Side-chain swaps in an antibody Fv against a Chloroflexota DUF1330 domain-containing protein

The target, a DUF1330 domain-containing protein: MATVKAWYYSPEYTKLREIRQSASTGNLIFAEGIDPEPVRDKEPEAGGYVIADIEITDMDTYATYRAGVPDTIAAHGGRFLVRGAEGEPTEGDWAPKRVVVIEFESLERAKAWYHSPEYSELKKIRQTASSGNVIFAAGI

The starting Fv: VH: EVQLQQPGPVLVKPGPSVKISCKASGFTFTDGYMHWVKQSHGKSLEWIGLVHPGSGGTYYNQQFKGKATLTVDTSSSTAYMDLNSLTSEDSAVYYCTRRGFLSIPFDVWGTGTTVTVSS VL: QIVLTQSPALMAASPGEKVTITCSVSSSDEFGLIHWYQQKSETSPKPWIYGTSKLASGVPVRFSGSGSGTSYSLTISSMEAEDAATYYCQQHDDKPVTFGGGTKLEIK

The site centres on the target's helical stretch from Met59 to Ala75, flanked by a loop around Val39, a helix carrying Glu118 to Ile125, and strand residues Ile56, Arg83 and Arg98. Numbering is sequential along each chain. Binder residues are marked VH or VL, and unmarked residues are the target's.

At the start, Asp71 forms salt bridges with VH Arg99 and VL Lys95 and hydrogen bonds with VH His35 and VL His92. VL Phe31 lies against Ile56, Met59 and Tyr62, while acidic VL residues pair with Arg66 and Arg98. All structures and binding outcomes here are computational estimates, not measurements.

Round 1 is VL Asp94→Tyr/Lys95→Leu in CDR-L3, and predicted binding is improved. VL Asp94 only grazes Arg83, whereas the tyrosine rests on Glu37 and hydrogen-bonds to Arg66. The leucine trades the Asp71 salt bridge for contact with Pro70 and a backbone hydrogen bond to Glu37. A nonpolar side chain plausibly suits the proline ring, though either swap could be responsible. This becomes the current lead.

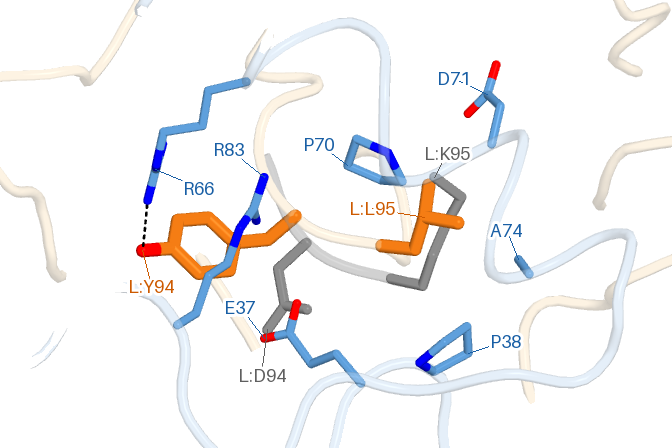
VL Asp94→Tyr/Lys95→Leu, with old side chains gray, new ones orange, and target residues including Glu37, Arg66, Pro70 and Asp71 blue. In every panel, a dashed line is a polar contact in that particular model; some don't hold up in repeat predictions, and the text doesn't count them.

Round 2, VH Leu50→Tyr/Arg99→Ile, greatly reduces predicted binding. In the lead, VH Leu50 in CDR-H2 touches Asp71, and VH Arg99 in CDR-H3 hydrogen-bonds to the Ala67 backbone. The variant cannot be placed reliably, so crowding by the tyrosine and loss of that bond are only guesses.

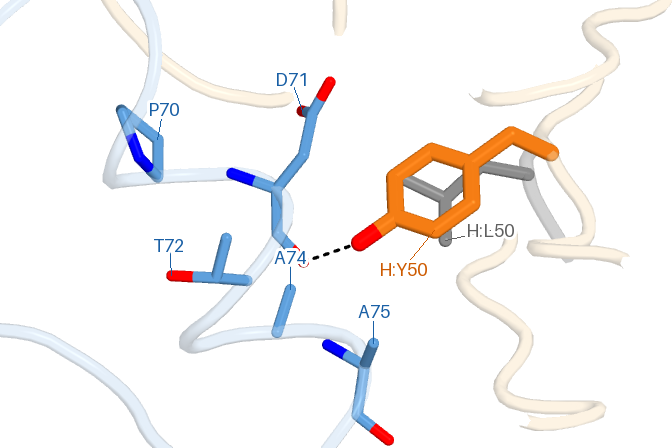
VH Leu50→Tyr beside target Pro70, Asp71, Thr72, Ala74 and Ala75.

In round 3, VH Tyr33→His/VL Asp93→Asn leaves predicted binding essentially unchanged. The histidine in CDR-H1 covers Asp71 and Thr72 as the tyrosine does. VL position 93 bonds to Arg83 through its backbone, which may be why its charge seems dispensable. Neither swap is kept.

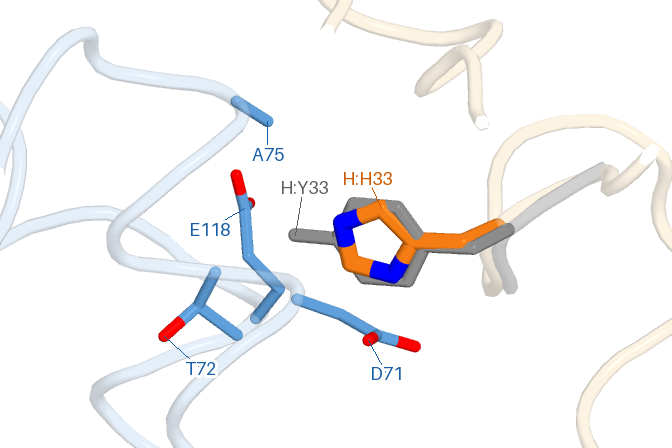
VH Tyr33→His with target Asp71, Thr72, Ala75 and Glu118.

Round 4 tries VH Leu50→Trp/VL Leu95→Tyr, and predicted binding is sharply reduced. The leucines sit against neighbouring residues, Asp71 and Pro70. Large rings may not fit so close to the helix, but there is no trustworthy model of this complex to check.

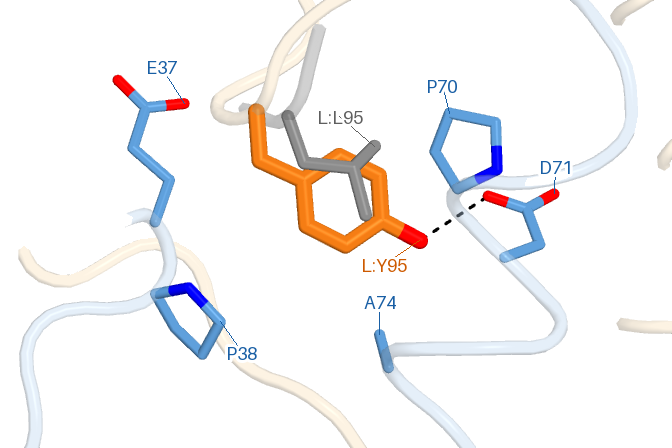
VL Leu95→Tyr among target Glu37, Pro38, Pro70, Asp71 and Ala74.

With VH Leu102→Tyr/VL Leu95→Val in round 5, predicted binding is about the same. The CDR-H3 tyrosine keeps Ile125 and adds Thr64, Ala67, Gly68 and Leu122. The valine touches Pro70 and Ala74, but the backbone bond to Glu37 goes, as does the bond from VL Tyr94 to Arg66. Gains and losses may cancel, and the lead stands.

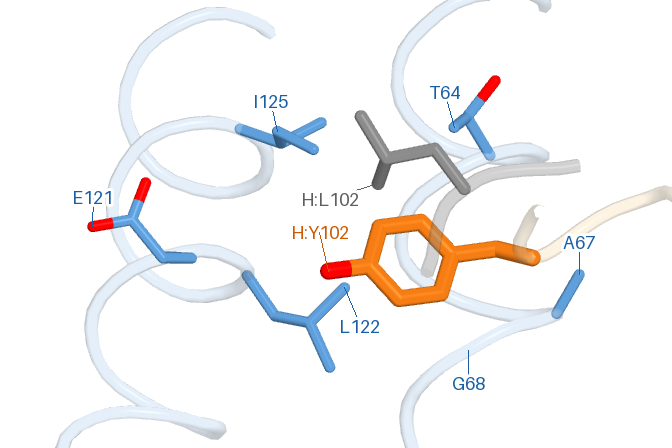
VH Leu102→Tyr with target Thr64, Ala67, Gly68, Leu122 and Ile125.

Round 6 brings VH Leu50→Pro/Gly57→Pro, with greatly reduced predicted binding. In the lead, the leucine meets Asp71 and the glycine just brushes Ala75. No dependable binding arrangement emerges for the variant. Proline restricts the backbone and removes its amide hydrogen, so CDR-H2 may be distorted.

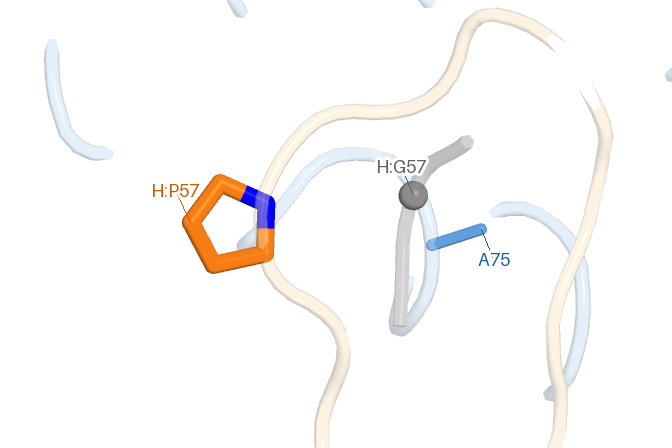
VH Gly57→Pro near target Ala75, with the variant laid onto the earlier design's pose.

Round 7, VH Tyr33→Phe/VL Tyr94→Thr, improves predicted binding. Without its hydroxyl, the VH ring keeps Asp71 and Thr72 and also reaches Ala75 and Glu118, while VH Arg99 regains a salt bridge to Asp71. The threonine gives up the contacts with Glu37 and Arg66, suggesting that VL Tyr94 is not essential and that a better-seated VH ring outweighs its loss. Both swaps enter the current lead.

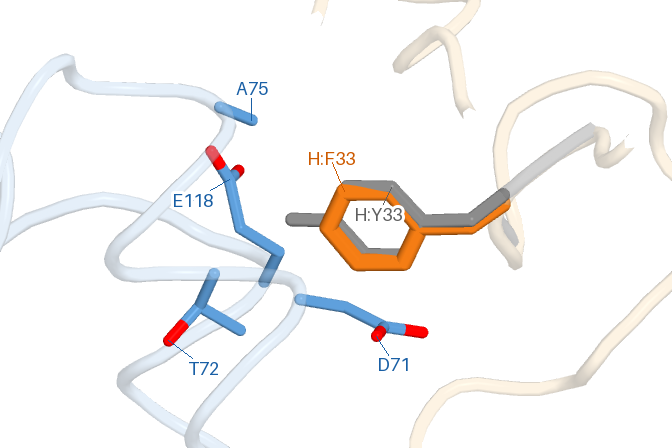
VH Tyr33→Phe with target Asp71, Thr72, Ala75 and Glu118.

For round 8, VH Phe33→Leu/VL Leu33→Gly, predicted binding is reduced. The new VH leucine holds Asp71 and Ala75 but not Thr72 or Glu118. The glycine removes a faint touch on Ala63 and Ala67, and nearby VL Asp29 loses Arg66 while VL Phe31 loses Ile56. Either the missing ring or a looser CDR-L1 could account for it.

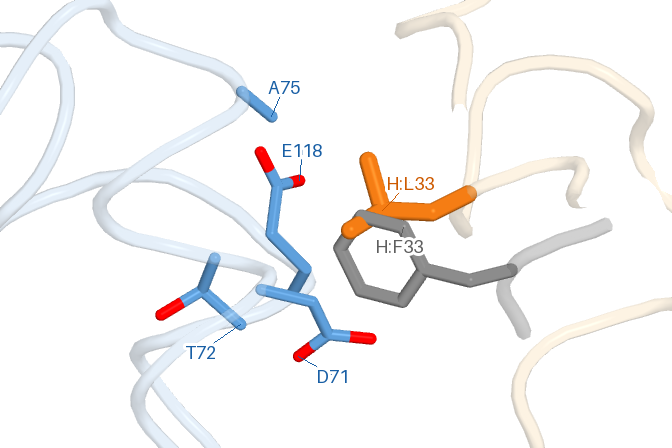
VH Phe33→Leu with target Asp71, Thr72, Ala75 and Glu118.

Round 9 is VL Phe31→Leu/Leu95→Ile, and predicted binding is improved. VL Leu31 lets go of Ala63 and Arg98, keeps the hydrophobic patch of Ile56, Met59 and Tyr62, and adds a backbone hydrogen bond to Arg66. VL Ile95 spans Pro38 as well as Pro70. VH Phe101 gains Glu121 and Leu122, although VH Arg99 loses its salt bridge. A closer overall fit is the likely reason, and the pair is carried forward.

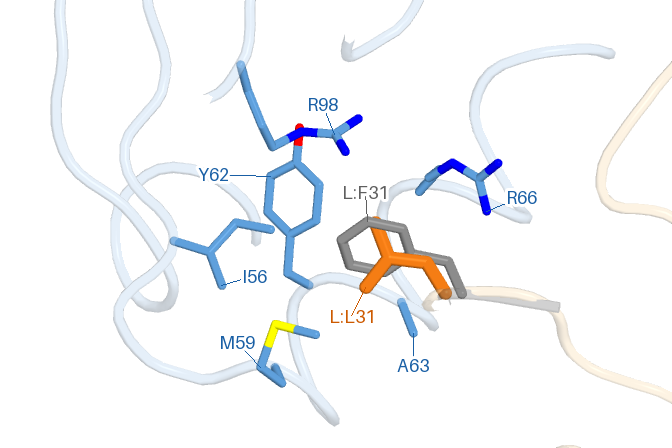
VL Phe31→Leu among target Ile56, Met59, Tyr62, Ala63, Arg66 and Arg98.

In round 10, VH Phe33→Tyr/VL Leu31→Val strongly reduces predicted binding. The tyrosine loses Ala75 and Glu118. The valine leaves the hydrophobic patch altogether and only skims Arg66, so it is probably too short to reach where leucine and phenylalanine do.

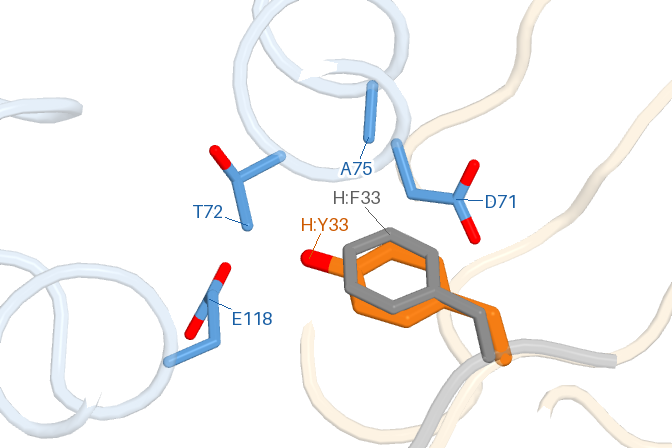
VH Phe33→Tyr with target Asp71, Thr72, Ala75 and Glu118.

Round 11 pairs VH Leu50→Trp/VL Leu33→Thr, and predicted binding is much reduced. The tryptophan adds Ala74 and a hydrogen bond to Asp71, but VH His35 loses its own bond there and VH Phe33 comes off Thr72 and Glu118. The threonine weakens the contact with Ala63. The bulky indole appears to gain contacts at its neighbours' expense, which would also fit round 4.

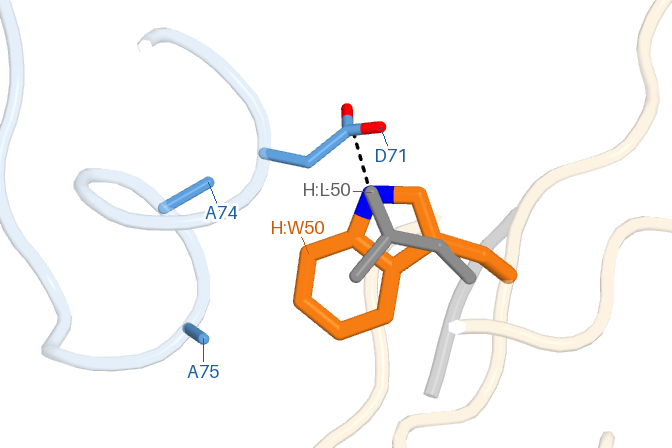
VH Leu50→Trp beside target Asp71, Ala74 and Ala75.

With VH His35→Tyr/Arg99→Tyr in round 12, predicted binding is greatly reduced. VH Tyr35 still hydrogen-bonds to Asp71, but VH Tyr99 leans on Gly68 instead of bonding to the Ala67 backbone. VH Phe101 loses Leu122 and VH Leu102 loses Thr64, hinting that the new rings displace CDR-H3.

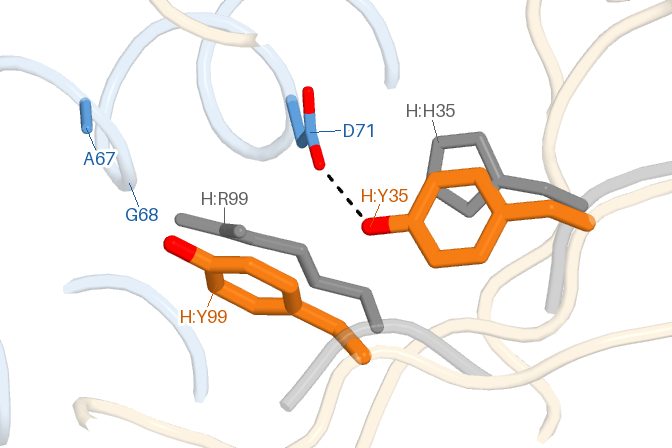
VH His35→Tyr/Arg99→Tyr with target Ala67, Gly68 and Asp71.

Round 13, VL Asp29→Glu/Asp93→Tyr, reduces predicted binding. The glutamate keeps the charge yet leaves the Arg66 salt bridge for target Ile34. The tyrosine retains the backbone bond to Arg83 and lies against Arg66 and Arg83, while CDR-L1 slips off Ile56 and Met59. The longer acid may be a poor fit, or the ring may compete for room near Arg66.

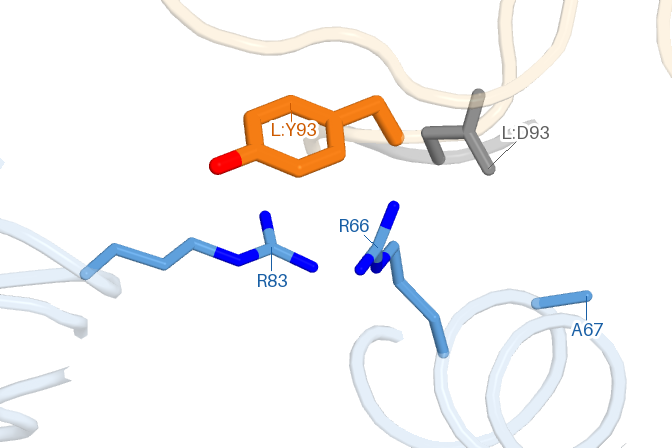
VL Asp93→Tyr with target Arg66, Ala67 and Arg83.

Round 14 tries VH Arg99→Pro/VL Thr94→Ile, and predicted binding is sharply reduced. Proline cannot donate the hydrogen bond to Ala67, and the isoleucine drops the threonine's contact with Glu37. VH Tyr59 also loses Pro38 and Val39. Together with rounds 2 and 12, this points to the arginine, although it is never swapped alone.

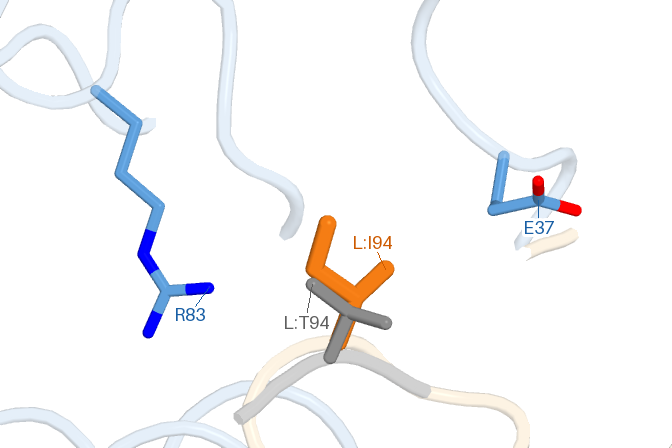
VL Thr94→Ile with target Glu37 and Arg83.

In round 15, VH Phe33→Trp/Tyr59→Gly gives far weaker predicted binding. The tryptophan covers the same residues as the phenylalanine. The glycine in CDR-H2, however, gives up Pro38, most of the Ala74 contact and a hydrogen bond to the Val39 backbone, making the missing tyrosine the likelier cause.

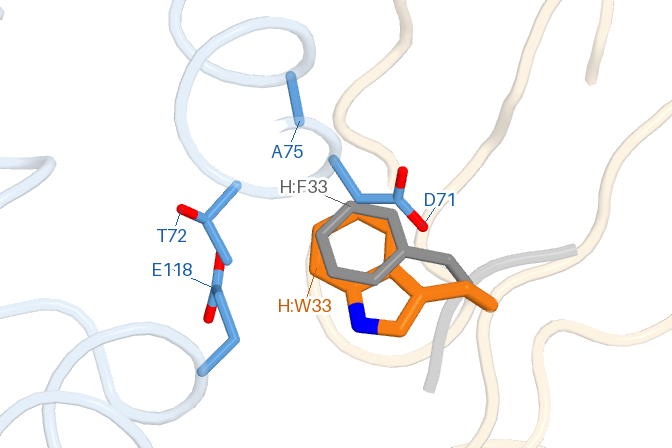
VH Phe33→Trp with target Asp71, Thr72, Ala75 and Glu118.

Round 16 is VL Glu30→Gln/Thr94→Ile, and predicted binding is reduced. This time the isoleucine keeps Glu37. The glutamine leaves Met59, VL Asp29 loses its salt bridge, and VL Leu31 loses Ile56 and Tyr62. Negative charge may help hold CDR-L1 against this arginine-rich surface.

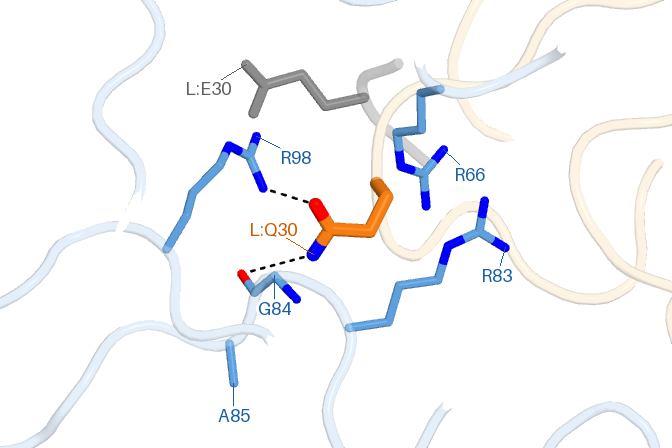
VL Glu30→Gln near target Arg66, Arg83 and Arg98, with the old binder laid onto the new pose.

Round 17, VL Asp93→Thr/Ile95→Glu, greatly reduces predicted binding. The threonine preserves the backbone bond to Arg83. The glutamate keeps Pro70 and bonds to the Asp71 backbone, but it loses Pro38 and puts its carboxylate near that of Asp71. Repulsion is the probable cost, and VH Phe101 also shifts off Glu121 and Leu122.

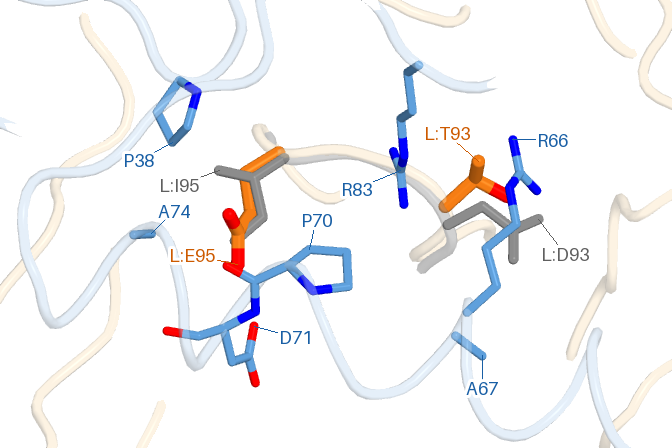
VL Asp93→Thr/Ile95→Glu with target Pro38, Arg66, Pro70, Asp71 and Arg83.

The best design overall is the lead from round 9: VH: EVQLQQPGPVLVKPGPSVKISCKASGFTFTDGFMHWVKQSHGKSLEWIGLVHPGSGGTYYNQQFKGKATLTVDTSSSTAYMDLNSLTSEDSAVYYCTRRGFLSIPFDVWGTGTTVTVSS VL: QIVLTQSPALMAASPGEKVTITCSVSSSDELGLIHWYQQKSETSPKPWIYGTSKLASGVPVRFSGSGSGTSYSLTISSMEAEDAATYYCQQHDTIPVTFGGGTKLEIK

It differs from the start by VH Tyr33→Phe and VL Phe31→Leu/Asp94→Thr/Lys95→Ile. Its predicted binding is greatly improved, and the interface is modelled with moderate confidence.

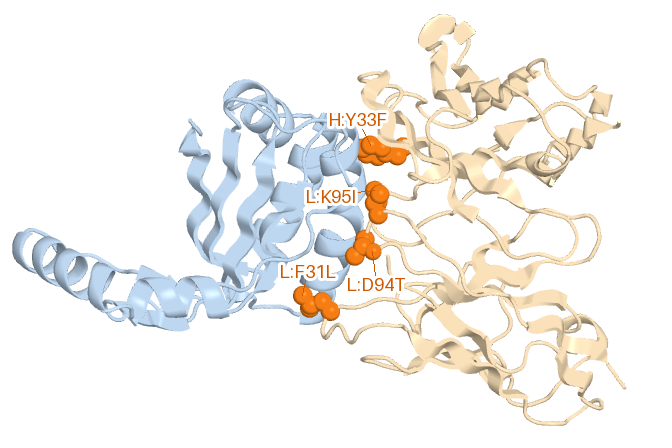
The whole final complex, with the target pale blue, the binder pale orange, and side chains that differ from the start as orange spheres.

Because the swaps come in pairs, preferences at single positions are inferences. Around Asp71, the predictions favor polar partners at VH His35 and VL His92, with VH Arg99 bonding to the Ala67 backbone. They favor nonpolar side chains of moderate size around that centre: phenylalanine at VH 33, leucine at VH 50, isoleucine at VL 95 against Pro38 and Pro70, and leucine at VL 31 for the Ile56, Met59 and Tyr62 patch. At the edges they favor keeping VH Tyr59 on the Val39 loop and the acidic VL Asp29 and VL Glu30 near the target's arginines. VH 102 appears to tolerate tyrosine, and VL 93 asparagine.

The predictions argue against large rings or proline at VH 50, replacing VH Arg99, cutting back VH Tyr59 or VL Leu31, and an acid at VL 95 next to Asp71.